# Replacements in a minibinder against the bacterial ribosomal subunit interface protein

Our target was the ribosomal subunit interface protein from bacteria, possibly a single domain of it: MQIQIRTDHNIEGHEALADWVSSVIKDALSRVSDRITSVDVHLSNQNSDHHEDGNDSMRCMIEARLEGHQPLAVTDQSATLNQSVDGAVEKLTHLIDHTLGRLEHQANHRTDPPLSRSS

Our starting design was a 67-residue minibinder: MTQKEAKKLINRILASSSPEIKKEVMSLVKQLLPQDPENLGRMSERRRAIAVTTIIKAWERLKAEAQ

Folding the sequences together gives this model.
Amino acid sequence: MQIQIRTDHNIEGHEALADWVSSVIKDALSRVSDRITSVDVHLSNQNSDHHEDGNDSMRCMIEARLEGHQPLAVTDQSATLNQSVDGAVEKLTHLIDHTLGRLEHQANHRTDPPLSRSS
Amino acid sequence: MTQKEAKKLINRILASSSPEIKKEVMSLVKQLLPQDPENLGRMSERRRAIAVTTIIKAWERLKAEAQ
Repeated sequence: MQIQIRTDHNIEGHEALADWVSSVIKDALSRVSDRITSVDVHLSNQNSDHHEDGNDSMRCMIEARLEGHQPLAVTDQSATLNQSVDGAVEKLTHLIDHTLGRLEHQANHRTDPPLSRSS
Repeated sequence: MTQKEAKKLINRILASSSPEIKKEVMSLVKQLLPQDPENLGRMSERRRAIAVTTIIKAWERLKAEAQ
């Protein structure tokens, strides 16, 4: 499982942050890591670009590529970097679980994973 | 790792750090750990341990680079 972390222009601590996100991803996906070829994470701070009001300026987008499937993608926007990453990872694990559970149920020659971005 | 354990460990790191390193560690703490009382319990002990481990690694690297 290859993990690539990208951070937007107004986020400091790129090396430590990349290290942290990589560790969170590895820990969260450890049971299914042999089914995942790559994970791409993009961290951004919405305040610097658009000054969106409220507590939710930090955005985390994660795209996971499972063997033999279309990519799965999730996003979470929260007040802090930590929360946005945790929220996105939680969404991703639920989406992967649902996708793999559907595949086990089908047990056939074709894979049509239903993508749920809201659960 | 409990919130109390994490706070104790972070405070020890800060106490042993130069002002420049302390500033960088505090920035990481703010980004990786909940700071609000209402959000402190929302982080799992497992995720907290990962965050603290990352902070320790960054602290050790900063000491090596600054010295």

The site lay on the target's helices, where hydrophobic A16, L17, W20, V24 and L81 sat among polar and acidic residues such as E15, D27, N82 and D86. The binder met it with L28, Q31 and L32 from helix 2, and R46, R47, I50, T54 and R61 from helix 4.

Every structure and outcome here was computed, and only experiments could confirm them.

## 1. L32V

We began in helix 2, where L32V shortened a leucine that lay against target L17 and W20 and made a backbone hydrogen bond to target N82. This candidate ranked higher and became the best design so far. Valine gave up L17 but kept the other contacts, so a side chain branched near the backbone may have fitted better beside the tryptophan.

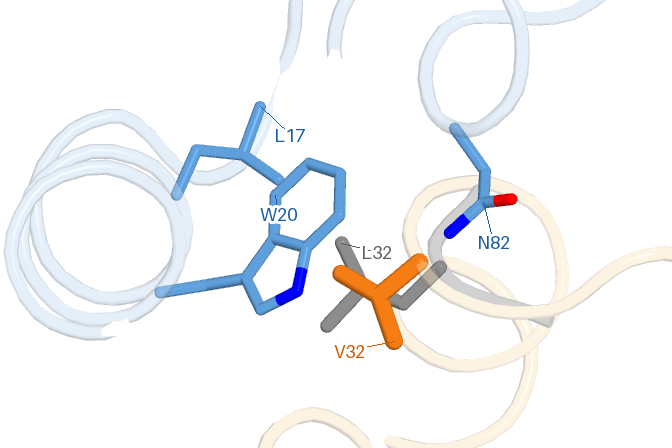
L32V near target L17, W20 and N82, with the old side chain gray, the new one orange and target residues blue. These views use one predicted model apiece and draw its polar contacts as dashes; a bond that most other predictions lack is treated as absent in the text.

## 2. V32F and L33N

Next, V32F enlarged the valine beside target W20, while L33N changed a loop leucine that grazed target N82. The result was a far poorer predicted binder. Phenylalanine kept valine's contacts, asparagine brushed target T80, and binder S27 and M43 gained contacts, but binder Q31 lost target L17. Either the ring's bulk or the more polar loop could have been responsible.

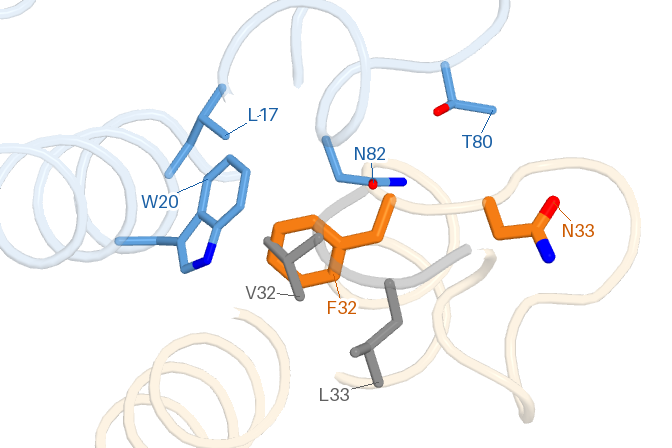
V32F and L33N with target L17, W20, T80 and N82.

## 3. Q31F and L33N

Here L33N came with Q31F, replacing a glutamine that rested on target L17 and L81 and shared a backbone-to-backbone hydrogen bond with target N82. The pair ranked far lower. The binder could not be placed reliably, leaving no contacts to interpret.

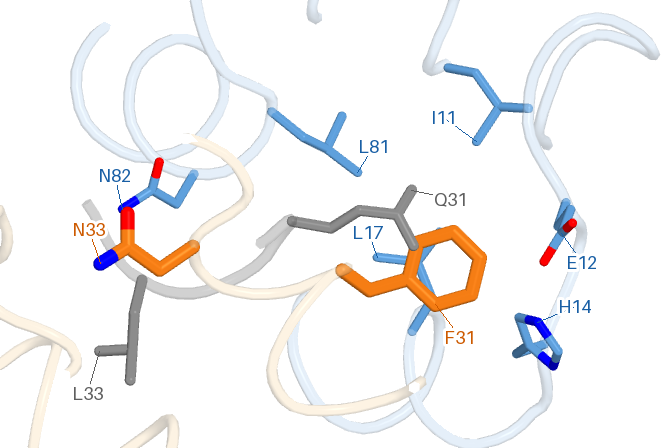
Q31F and L33N with target residues including L17, L81 and N82.

## 4. I50N and K57R

Over in helix 4, I50N replaced an isoleucine nestled against target S23, V24 and D27, and K57R a lysine that skimmed target D19. This candidate was expected to be a much weaker binder. Arginine formed a salt bridge with D19, but asparagine retained only S23, suggesting that lost hydrophobic packing outweighed the new charge pair.

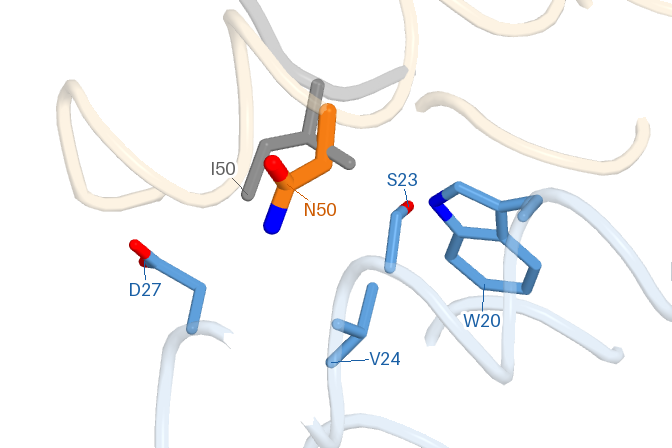
I50N with target W20, S23, V24 and D27.

## 5. R46N

One turn away, R46N removed an arginine that formed a salt bridge with target D27. The ranking hardly moved, and arginine stayed. Asparagine hydrogen-bonded to D27 while binder R47 picked up the salt bridge, perhaps compensating. Backbone hydrogen bonding to target N82 shifted from binder V32 to its two neighbors.

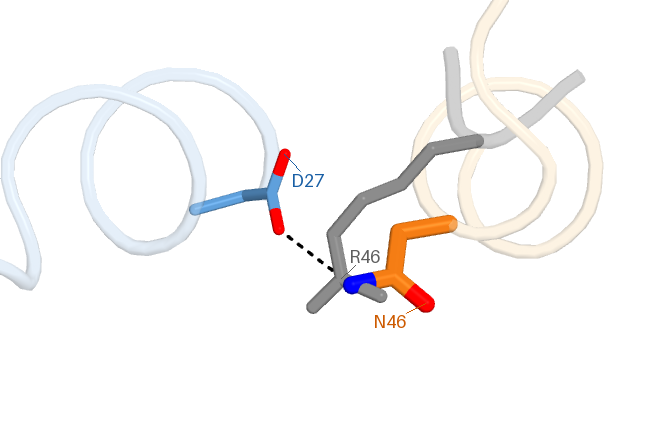
R46N beside target D27.

## 6. I50V

I50V trimmed one carbon from the isoleucine touching target S23, V24 and D27. It ranked far below the best design so far. Valine still reached all three, and although binder V32 lost its hydrogen bond to target N82, that bond had also gone with R46N. The contacts did not readily explain the drop.

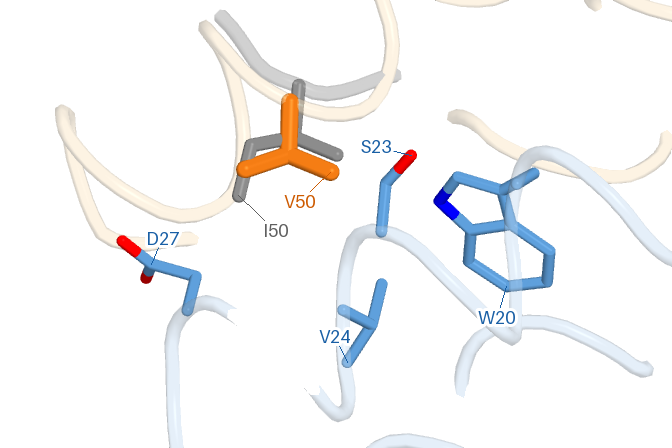
I50V with target W20, S23, V24 and D27.

## 7. R46Q

Returning to the arginine paired with target D27, we come to R46Q. Predicted binding was essentially unchanged, and the replacement was not kept. Glutamine scarcely reached D27, and binder V32 lost its bond to target N82, so neither interaction appeared essential.

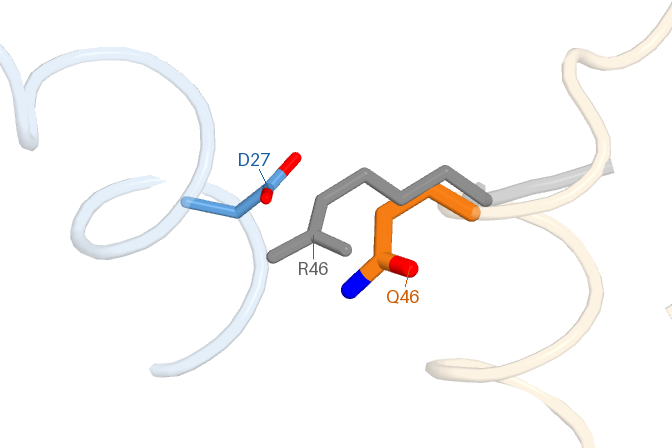
R46Q beside target D27.

## 8. V32I

V32I added a carbon to the valine contacting target W20 and N82. The two designs ranked about level, so valine remained. Isoleucine made the same contacts. Both residues branch at the first side-chain carbon, a shape that may have suited this spot better than leucine's.

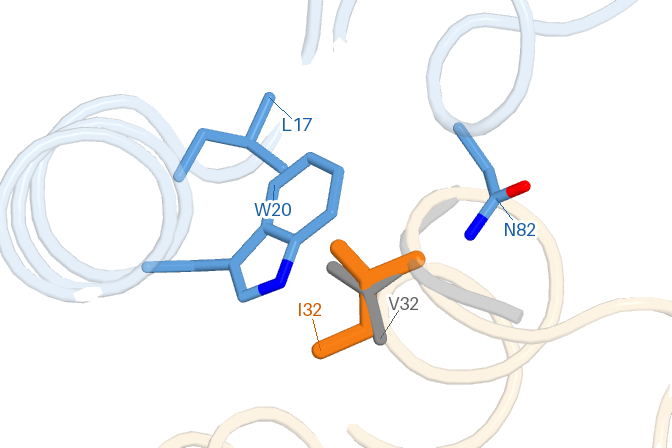
V32I with target L17, W20 and N82.

## 9. A58E

Further along helix 4, A58E replaced an alanine that only just reached target A16. This was a better predicted binder, and it was carried forward. Glutamate settled against A16, while backbone hydrogen bonding to target N82 moved from binder V32 to Q31 and L33. With no new salt bridge, the side chain's reach may have mattered more than its charge.

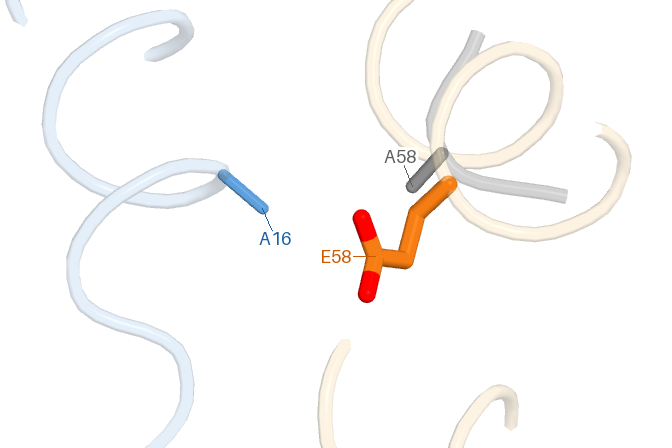
A58E beside target A16.

## 10. A51L and R61K

On the same helix, A51L enlarged an alanine at the edge of target W20, and R61K changed the salt-bridge partner of target E15. Together they ranked much lower. Leucine met W20 and lysine kept the bridge, but binder Q31 shifted to target E12, losing L17, L81 and its backbone-to-backbone bond with N82. Extra bulk may have displaced helix 2, though neither replacement was tested alone.

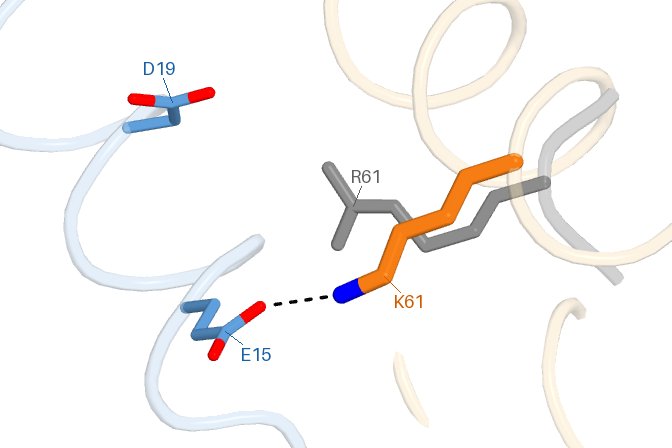
R61K with target E15 and D19.

## 11. L33K and R61K

R61K, opposite target E15, then appeared with L33K, in the loop whose backbone bonded to target N82. A far weaker binder was expected from this combination. No dependable binding arrangement emerged, and the two effects could not be separated.

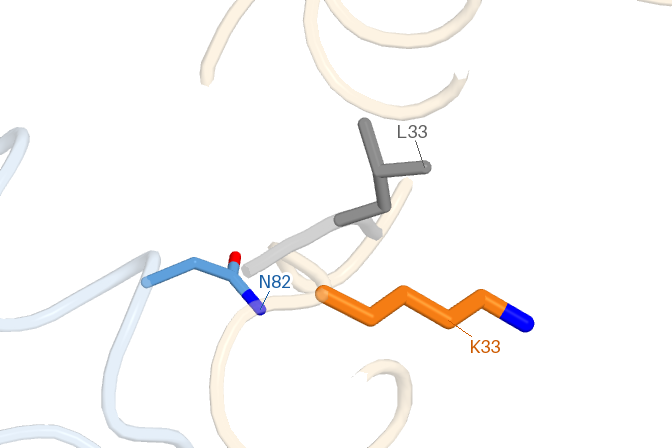
L33K near target N82, with the variant laid onto the earlier design's pose.

## 12. I50R

I50R put arginine where isoleucine had rested on target S23, V24 and D27. The candidate ranked far lower, and its position on the target was uncertain. A long, charged side chain was probably a poor match for a snug spot beside V24, even with an aspartate nearby.

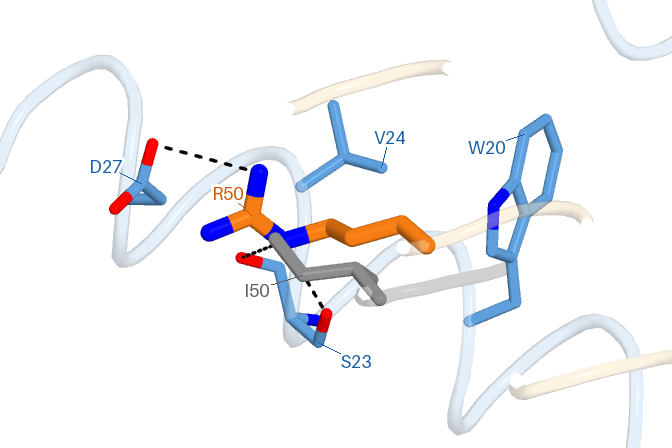
I50R with target W20, S23, V24 and D27.

## 13. Q31N and N39E

Q31N shortened the glutamine contacting target L17, L81 and N82, while N39E changed a helix 3 residue with no steady target contact. This candidate was expected to be a stronger binder and became the best design so far. Asparagine preserved the packing and the backbone-to-backbone bond, and glutamate lay against target Q83 and hydrogen-bonded to it. The wider interface may have helped, but the credit belonged to the pair.

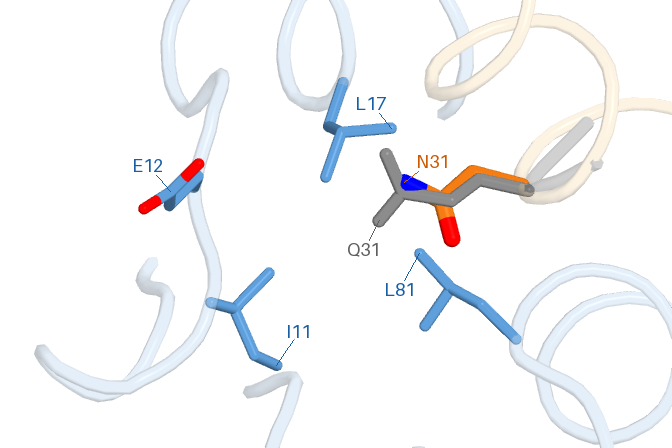
Q31N with target I11, E12, L17 and L81.

## 14. V32H

V32H brought histidine to the position where valine leaned on target W20. It gave a much poorer predicted binder, with no trustworthy placement. A polar ring presumably could not stand in for a compact, branched hydrocarbon.

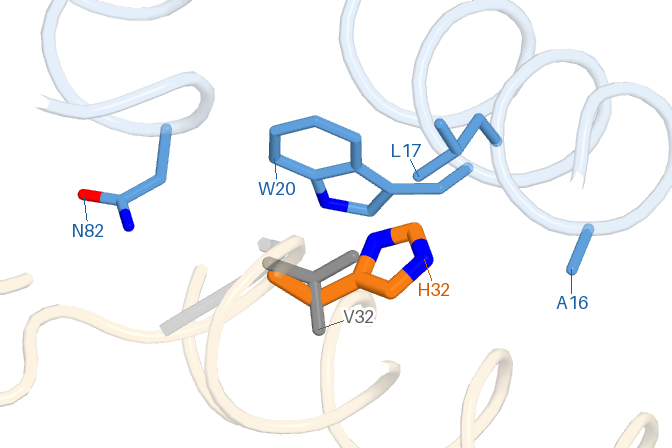
V32H near target A16, L17, W20 and N82, with the variant laid onto the earlier design's pose.

## 15. P34T

In the loop after helix 2, P34T replaced a proline lightly touching target N82. The design ranked far lower. Threonine brushed target T80 and N82, but binder K30 and L33 both lost their backbone hydrogen bonds to N82. Proline restricts backbone motion and may have held the loop in shape for those bonds.

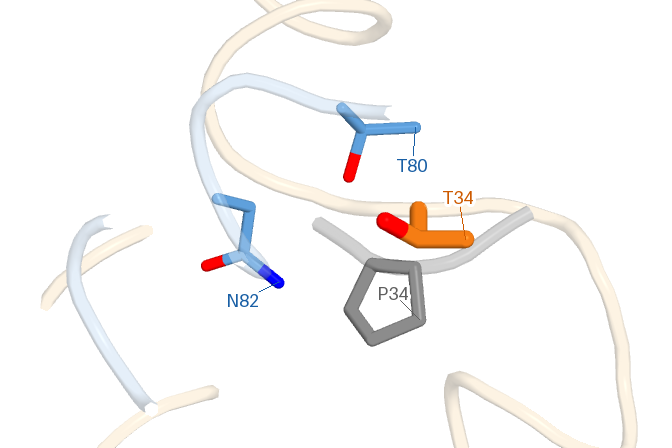
P34T with target T80 and N82.

## 16. K30L and N31L

K30L and N31L changed two helix 2 residues whose backbones bonded to target N82, the asparagine also touching target L17 and L81. This candidate was expected to be a weaker binder. Binder L30 lost its bond, while L31 gained another to N82 but let go of L17. Either loss could have contributed.

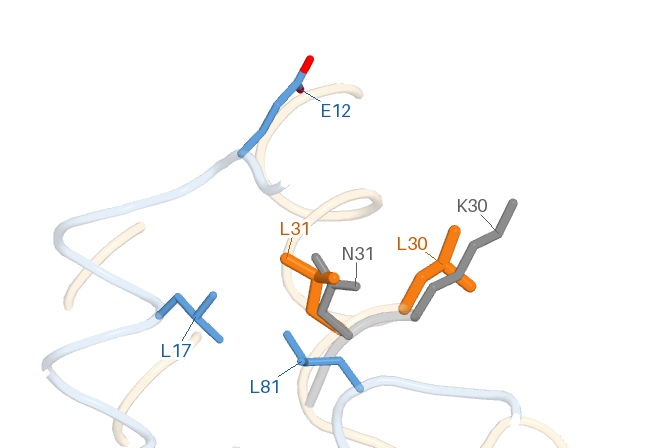
N31L and K30L with target E12, L17 and L81.

## 17. N31F

N31F changed that asparagine alone, again beside target L17, L81 and N82. It ranked much lower. Like leucine, phenylalanine kept L81 and added a backbone bond to N82, yet lost L17. This position seemed to prefer a polar amide to hydrophobic bulk, despite its greasy neighbors.

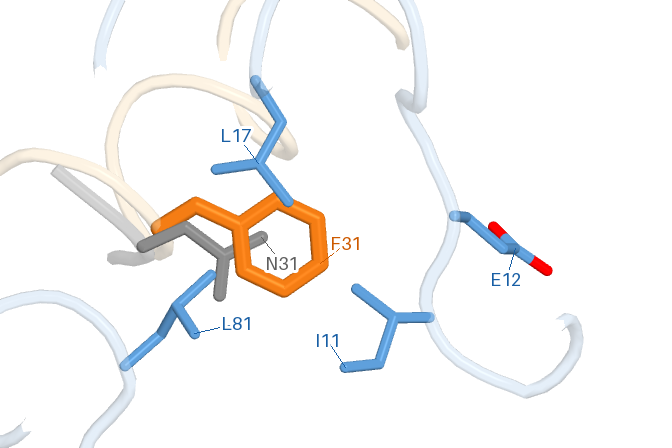
N31F with target I11, E12, L17 and L81.

## 18. I50V

I50V was tried again, now on the updated design, where isoleucine still met target S23, V24 and D27. The result was a poorer predicted binder, though the drop was milder than before. This time valine lost D27, consistent with isoleucine's extra carbon helping to fill the space.

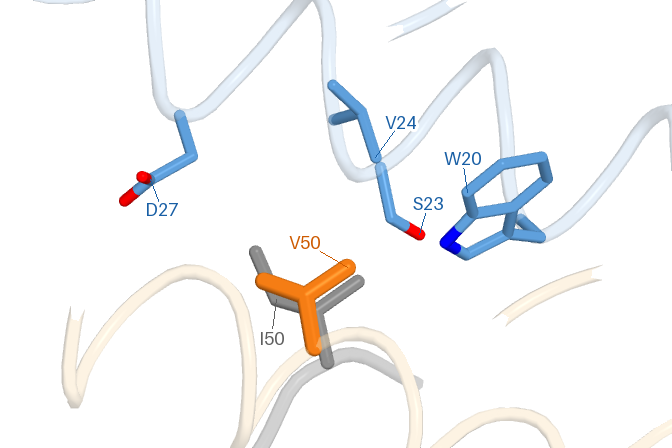
I50V beside target W20, S23, V24 and D27.

## The best design and what the predictions favored

Candidate 13 was the best overall. It carried Q31N, L32V, N39E and A58E, and ranked far higher than the start, with a confidently predicted interface.

Its sequence was: MTQKEAKKLINRILASSSPEIKKEVMSLVKNVLPQDPEELGRMSERRRAIAVTTIIKEWERLKAEAQ

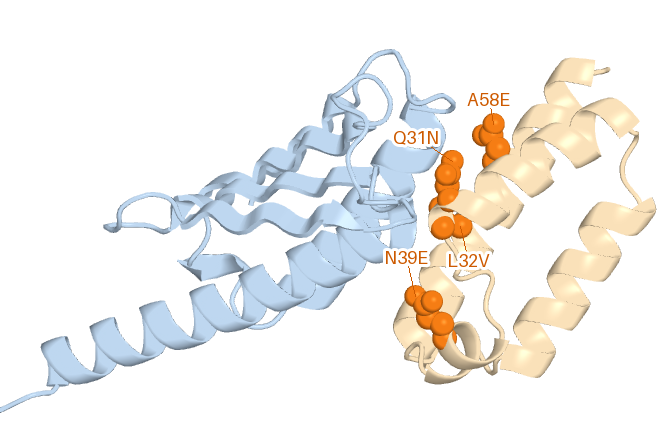
The whole final complex, with the target pale blue, the binder pale orange and the side chains that differ from the start as orange spheres.

So what did this target want from a binder? The predictions favored two closely fitted hydrophobic contacts: valine or isoleucine at binder position 32 against target W20, and isoleucine at 50 against target S23, V24 and D27. They also favored backbone hydrogen bonds from binder positions 30, 31 and 33 to target N82, apparently supported by proline at 34.

Around that center, they favored glutamate at 58 reaching target A16, and asparagine at 31, on target L17 and L81, together with glutamate at 39, on target Q83. Binder L28, R47 and T54 also made contacts but were never varied, while position 46 tolerated neutral amides.

The predictions argued against shrinking position 50 or making it polar, against rings at 31 or 32, and against losing the loop proline. Polar residues at 33, leucine at 30 or 51, and lysine at 61 also looked best avoided, although each was tested only alongside another replacement.